# Fitting a minibinder to a helical face of an EAL domain

This site asks a binder to cover a broad, chemically mixed surface, where leucines, isoleucines and prolines lie among charged and hydroxyl-bearing side chains. Burying the nonpolar groups is favorable, but burying their polar neighbors means taking away their water. The target is an EAL domain-containing protein from Enterobacteriaceae, possibly one domain of a longer chain, and the binder has 82 residues.

Target sequence: MQTNIFALHQQDLNLRVIAFGKLWELTPVIEPIWNIDYCLKGIELLTRVQECNDEHFYAPCEFFSSITQPELTRILTWQLELLALLRPWCEMKKVLVSLNLIRIQALVLMSRTDLAEQVINLSPWLRIEISEDFVAPGGVRAPDPVLDAIHLLAPLWMDDFGAGATGLTWLTKSRFEVVKLDRGLFSKLATLPEGISFMSGLSALANAMGVKIVAEGVSDNSLMAVVKETRADACQGFLWPAIPLREIGSLPVRMPQVRVGNS

Starting binder: FSGRKNISVEELTPEEFEEFEERLREFYKKNEEEVEEFKRDVKKGPMNRELKRRLRRLLRKLRKEVQVVLENSATVKRVLRD

Predicted structure:
Amino acid sequence: MQTNIFALHQQDLNLRVIAFGKLWELTPVIEPIWNIDYCLKGIELLTRVQECNDEHFYAPCEFFSSITQPELTRILTWQLELLALLRPWCEMKKVLVSLNLIRIQALVLMSRTDLAEQVINLSPWLRIEISEDFVAPGGVRAPDPVLDAIHLLAPLWMDDFGAGATGLTWLTKSRFEVVKLDRGLFSKLATLPEGISFMSGLSALANAMGVKIVAEGVSDNSLMAVVKETRADACQGFLWPAIPLREIGSLPVRMPQVRVGNS
Amino acid sequence: FSGRKNISVEELTPEEFEEFEERLREFYKKNEEEVEEFKRDVKKGPMNRELKRRLRRLLRKLRKEVQVVLENSATVKRVLRD
């Protein structure tokens, strides 16, 4: 019998990890992703990282790039258990959940029957989110057996598209259900009419290939107003900050009232 | 010793990671038709019990292919420790 996530304290959801000679507390949070019709498309499962004796939070990507591979496996195992607790909510609300995965964790999934089974049991709600640096050099034009293997388990979302001036080949490979526009790219282009036109054309191209576009880094109402002009299919960002996983019952299934300009 | 245990993939050397990925390529080579049929079928609708069973069968074949790398790595590490 699956434990009800609403019956747990936040500390019961956290993971403590010893790394770099220090004790770290990892707190699961969720960031909402909104369709352009203002309905909740999904949530991204994220991790806040804090040293237990320090009140500051660290950037998760720096932490995860520096810890050992066994600790990455322990974190993956923990995240899959959280997703199992979350699955009834996803099913009731008809909402997707994305899990970020790096290459070594993908190999672990392929080698561990128990973990692969957990991923299978999260269907149809789970999406696996990977960044451009997941792919081995030359992977865009060559088969990537690790990417192909995890694609068997769940639909894939590409993160940070355009951050490294990556070509459009990822859009044409039909491996990705969603491509997220890097927040830096989105915010810079959103201030320029030519940039808005470029993003609108990119969205149209992606949609023609069966790919949905998510605009990241929507941090204020002016950027929210631009999202529709870019024809992005969905958006996320600091305008709707991540909440602790335990508080997911307070997350509305329609976007909270956001004042966009009349023009 | 009572027996060998498989080591986890995160303990592999760079050379062993390359072999792991080559075994994955062999899995795809050996199972190309089944994989492509599965991919087509999963696009048609929600993952049902039949599709999950087919996926589990594919994953068992995949895991069998890569298990050789993990077992060889465990043997090498045991020998070097001794």

All structures and outcomes here come from computation, with nothing measured at the bench. Each candidate is made from the best design so far, the reference, and compared with it.

## 1. Position 56

Swapping arginine 56 to phenylalanine, in the binder's second helix, makes the modelled interface deteriorate. The arginine lies against target Glu117 and Ile120 and forms a salt bridge with the glutamate. The ring keeps the packing but cannot pair with the charge, which probably explains the loss. Binder Arg63 also stops packing against target Thr113. The starting design remains the reference.

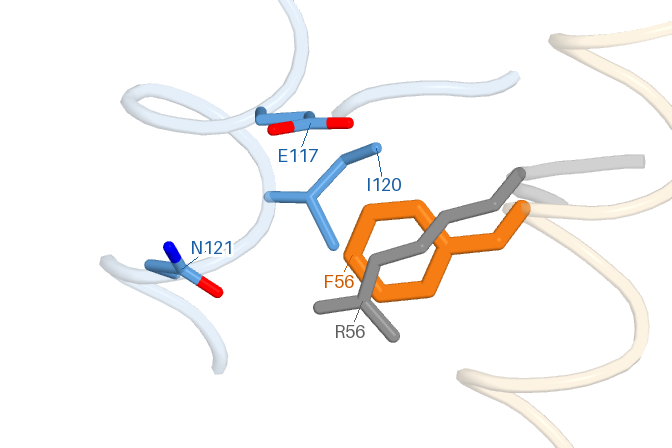
Arginine 56 to phenylalanine, with the old side chain gray, the new one orange, and target Glu117, Ile120 and Asn121 blue. Each close-up shows one of several predicted models, with close polar atoms joined by dashes; the text goes by what most predictions agree on, which may be fewer bonds.

## 2. Position 21

With glutamate 21 to isoleucine, in the first helix, the modelled interface deteriorates. The glutamate pairs with target Arg103 and rests on Val146, whereas isoleucine gives up both for target Pro145. A nonpolar contact seems poor compensation for the salt bridge, and Glu21 stays.

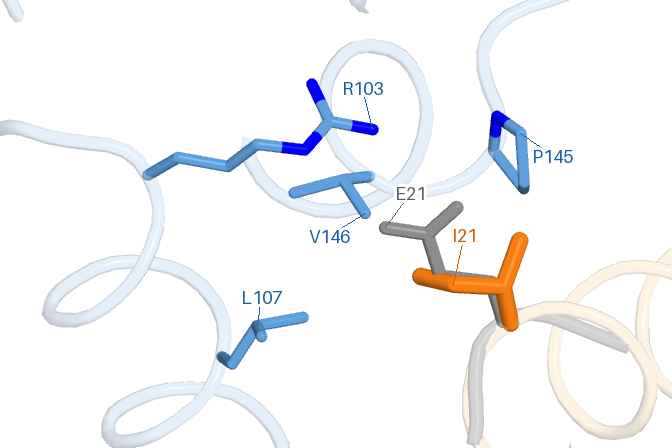
Glutamate 21 to isoleucine, with target Arg103, Leu107, Pro145 and Val146.

## 3. Position 24

Leucine 24 to phenylalanine, a turn further along, leaves the modelled interface worse. Leucine sits on target Pro145 and Val146, and the ring keeps these while reaching Leu107, Met110 and Ala149. The contacts alone do not explain the decline, though the ring may be too bulky here. The swap is dropped.

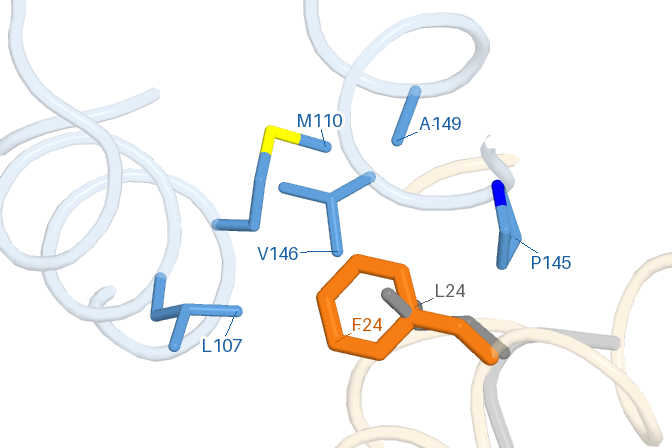
Leucine 24 to phenylalanine, with target Leu107, Met110, Pro145, Val146 and Ala149.

## 4. Position 39

Lysine 39 to asparagine leaves the modelled interface essentially unchanged. Either side chain only grazes target Leu152 from the first helix, so the lost length and charge seem to matter little. The reference keeps its lysine.

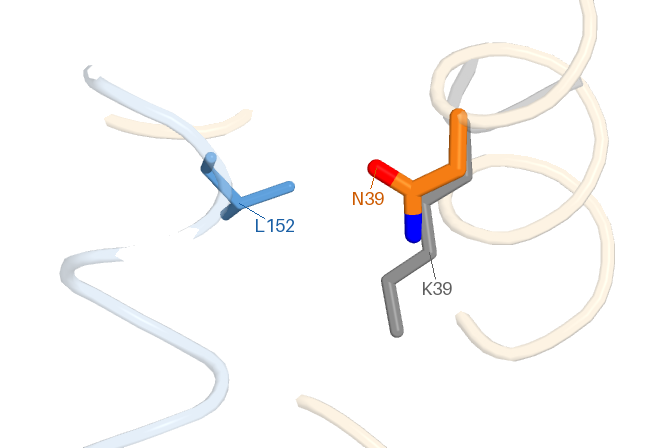
Lysine 39 to asparagine, beside target Leu152.

## 5. Positions 27 and 38

When phenylalanine 27 to tyrosine is combined with phenylalanine 38 to isoleucine, the modelled interface deteriorates sharply. In the reference, both first-helix rings meet target Leu152, Phe27 glancingly and Phe38 more fully. The candidate cannot be placed reliably on the target, so there are no new contacts to read and no way to assign blame. Neither swap is kept.

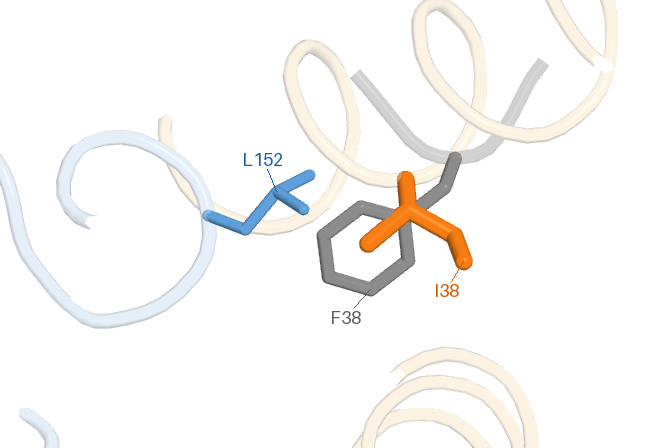
Phenylalanine 38 to isoleucine, with target Leu152.

## 6. Positions 47 and 56

Pairing methionine 47 to glutamine with arginine 56 to phenylalanine brings a large deterioration in the modelled interface. In the loop between the binder's helices, Gln47 hydrogen-bonds to target Ser123 where methionine packed against it. Phe56 again forfeits the salt bridge to target Glu117, while binder Tyr28 and Arg63 lose their packing on target Pro145 and Thr113, respectively. Phe56 alone costs less, so the glutamine appears to add harm despite its hydrogen bond. Both are discarded.

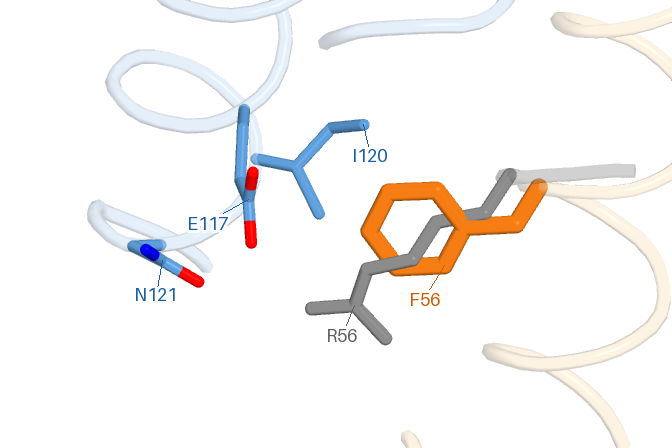
Arginine 56 to phenylalanine, with target Glu117, Ile120 and Asn121.

## 7. Positions 17 and 38

The modelled interface holds about level with phenylalanine 17 to aspartate plus phenylalanine 38 to tyrosine. Early in the first helix, Asp17 trades packing on target Ile104 and Leu107 for a salt bridge to Arg103. Tyr38 only brushes target Leu152, and binder Phe20 and Arg56 each lose some packing. The new charge pair may offset these losses, but the swaps cannot be separated. The reference stands.

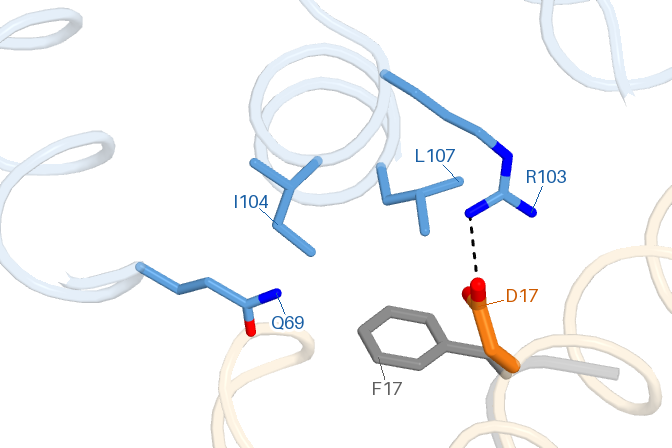
Phenylalanine 17 to aspartate, with target Gln69, Arg103, Ile104 and Leu107.

## 8. Positions 17 and 63

With phenylalanine 17 to arginine and arginine 63 to tyrosine, the modelled interface improves. Arg17 leaves target Ile104 but still packs on Leu107 and adds a hydrogen bond to Gln69, as suits a long aliphatic stem with a polar tip. In the second helix, Tyr63 gives up the arginine's hydrogen bond to target Thr113 but lies across both that residue and Ser111.

Binder Glu10 and Phe20 also gain target Val108 and Met110, respectively, while binder Tyr28 slips off target Pro145. Either swap, or both, could be responsible for the gain. This candidate becomes the reference.

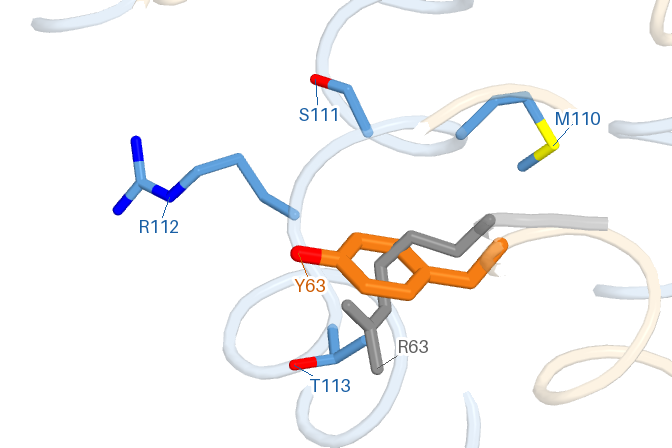
Arginine 63 to tyrosine, with target Met110, Ser111, Arg112 and Thr113.

## 9. Position 24

Leucine 24 to isoleucine makes no appreciable difference to the modelled interface. The isomer keeps target Pro145 but loses Val146, and binder Leu62 comes away from target Met110. An aliphatic side chain of the same size seems tolerated even with different branching. Leu24 is retained.

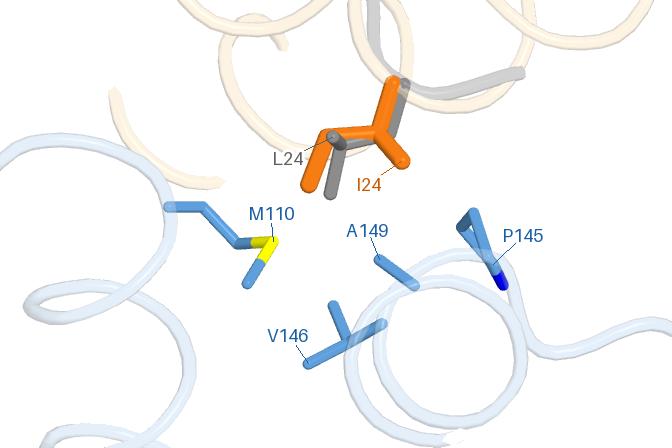
Leucine 24 to isoleucine, with target Met110, Pro145, Val146 and Ala149.

## 10. Position 28

Changing tyrosine 28 to phenylalanine improves the modelled interface. This first-helix tyrosine packs on target Asp148 and Ala149 and hydrogen-bonds to their backbone. Without the hydroxyl those bonds go, but the ring keeps its packing and adds target Pro145 and Leu152. It presumably settles better into this largely nonpolar patch once it has no polar group to satisfy. Phe28 joins Arg17 and Tyr63 in the new reference.

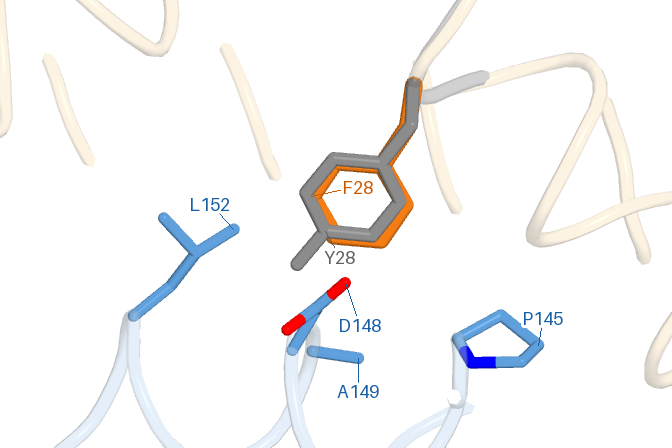
Tyrosine 28 to phenylalanine, with target Pro145, Asp148, Ala149 and Leu152.

## 11. Positions 28 and 52

The modelled interface deteriorates with phenylalanine 28 to tyrosine and lysine 52 to tyrosine together. Tyr28 recovers its backbone hydrogen bonds but packs only on target Asp148. In the second helix, Tyr52 keeps target Ile120, removes a positive charge near Arg87, and packs and hydrogen-bonds with Ser123. Binder Met47 loses that serine, and binder Tyr63 loses a hydrogen bond it makes to the target's Leu109 backbone in the reference.

Candidate 10 suggests that restoring the hydroxyl at 28 could account for the decline, leaving the worth of Tyr52 unknown. Neither swap goes forward.

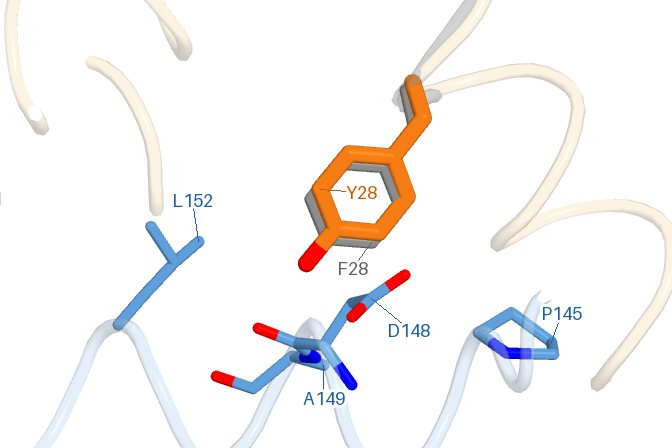
Phenylalanine 28 to tyrosine, with target Pro145, Asp148, Ala149 and Leu152.

## 12. Positions 24 and 62

Leucine 24 to valine with leucine 62 to phenylalanine gives a poorer modelled interface. Val24 holds target Pro145 without Val146, while Phe62, in the second helix, adds target Ala149 to the existing contact with Met110. Elsewhere, binder Arg17 leaves target Leu107 and binder Phe28 leaves target Pro145. Isoleucine at 24 loses Val146 at no evident cost, so the cause more likely lies in valine's smaller size, the bulk at 62, or both. Both leucines stay.

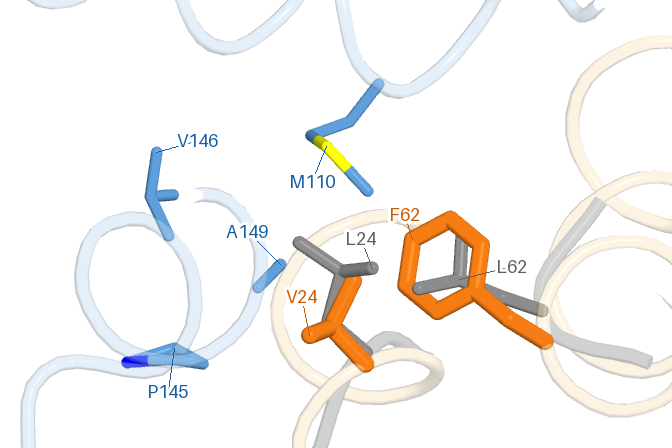
Leucine 24 to valine and leucine 62 to phenylalanine, with target Met110, Pro145, Val146 and Ala149.

## 13. Position 70

After leucine 70 to methionine, the modelled interface is much as before. This second-helix leucine only skims target Ser111, and methionine finds no consistent partner. The position looks peripheral, and the reference is unchanged.

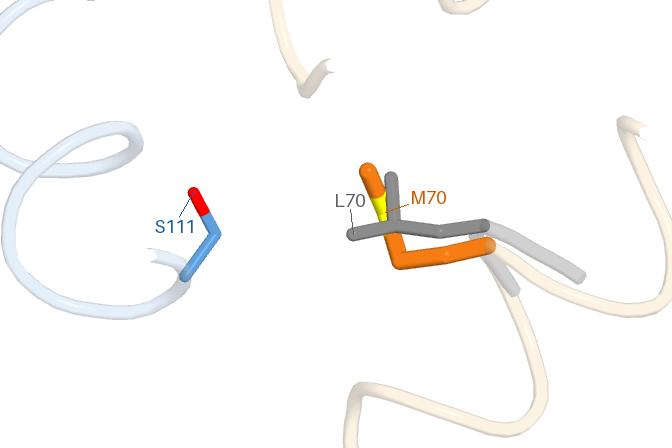
Leucine 70 to methionine, near target Ser111.

## 14. Positions 38 and 62

Phenylalanine 38 to aspartate together with leucine 62 to methionine makes the modelled interface deteriorate severely. Asp38 scarcely reaches target Leu152, while Met62 preserves the contact with target Met110. Binder Lys39 gains a salt bridge to target Asp148, but binder Leu55 loses target Ile120 and binder Tyr63 loses its backbone hydrogen bond.

Replacing a ring with a small charged group beside a leucine is the likelier culprit, though it is not isolated. Tyr38 also makes little contact and is tolerated in candidate 7, so the ring may help support the binder's own structure. Both swaps are dropped.

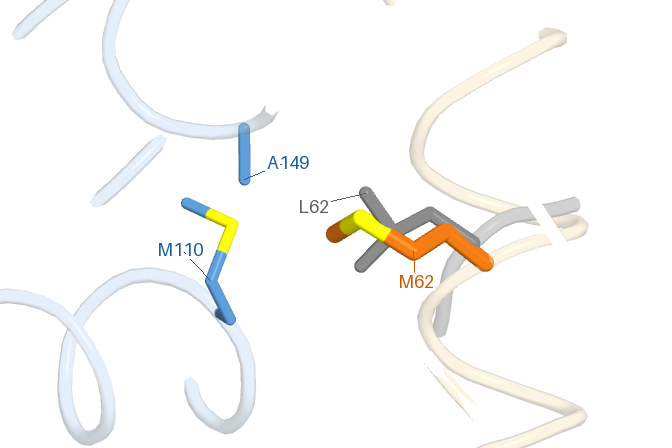
Leucine 62 to methionine, with target Met110 and Ala149.

## 15. Positions 10 and 17

Combining glutamate 10 to serine with arginine 17 to tyrosine worsens the modelled interface. From the binder's opening loop, Glu10 spans target Gln69, Pro70, Thr73 and Val108 and hydrogen-bonds to the threonine. The short serine reaches only Gln69, forming a hydrogen bond there. Tyr17 packs on target Ile104 and Leu107 but loses the arginine's bond to Gln69. Reduced coverage by the loop is a plausible cause, although either swap could contribute. The reference holds.

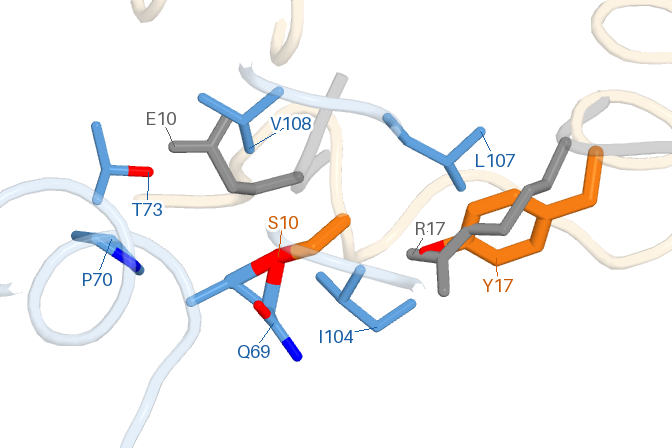
Glutamate 10 to serine and arginine 17 to tyrosine, with target Gln69, Pro70, Thr73, Ile104, Leu107 and Val108.

## 16. Position 25

Arginine 25 to glutamine has little effect on the modelled interface. Both first-helix side chains lean on target Pro145, suggesting that the stem matters more here than the charge. Arg25 remains.

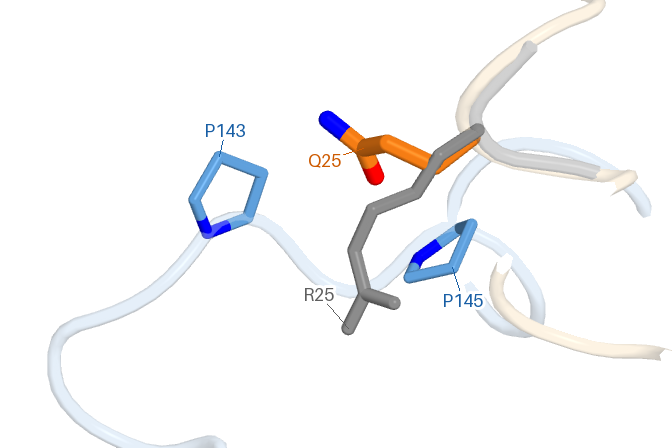
Arginine 25 to glutamine, with target Pro143 and Pro145.

## 17. Position 10

With glutamate 10 to tyrosine, the modelled interface neither improves nor deteriorates noticeably. The ring covers target Gln69, Pro70 and Thr73, exchanges Val108 for Ile104, and makes no hydrogen bond to the threonine. Reach therefore seems more important here than charge or that particular bond. The swap is not adopted.

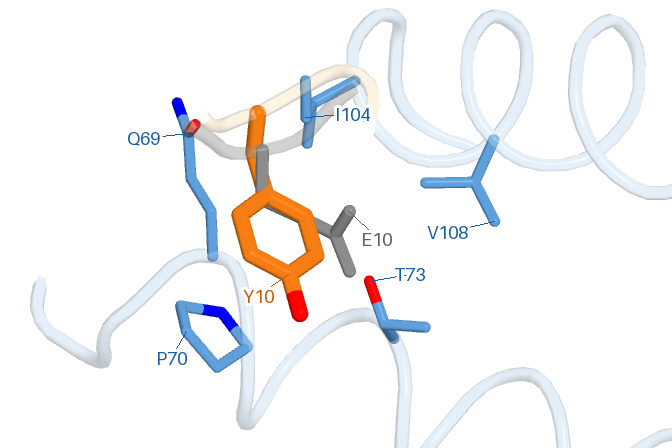
Glutamate 10 to tyrosine, with target Gln69, Pro70, Thr73, Ile104 and Val108.

## What this target wants

The best design is candidate 10, carrying phenylalanine 17 to arginine, tyrosine 28 to phenylalanine and arginine 63 to tyrosine. Its modelled interface is confidently predicted and far better than the starting one.

Final binder: FSGRKNISVEELTPEEREEFEERLREFFKKNEEEVEEFKRDVKKGPMNRELKRRLRRLLRKLYKEVQVVLENSATVKRVLRD

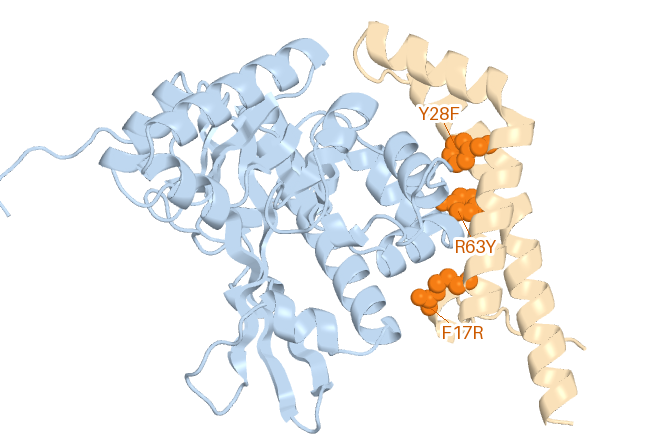
The final complex, with the target pale blue, the binder pale orange, and side chains that differ from the start as orange spheres.

The predictions favor a well-fitted nonpolar center. That means phenylalanine at binder position 28 against target Pro145, Ala149 and Leu152, a leucine-sized side chain at 24, and probably an aromatic ring at 38. Binder Phe20, Leu55 and Leu59 cover further nonpolar surface but are never varied, and neither replacement for Leu62 appears in an improved candidate.

Around that center, the predictions favor an acid at binder position 21 facing target Arg103, a base at 56 facing target Glu117, and a side chain at 10 long enough to cover target Pro70 and Thr73. Binder Arg17 and Tyr63 are favored as a pair, while positions 25, 39 and 70 tolerate the swaps tried.

The predictions argue against trading either salt bridge for a hydrophobe, placing phenylalanine at 24, or adding a hydroxyl at 28. Glutamine at 47 and a small charged residue at 38 also look unfavorable, though each is seen only alongside another swap.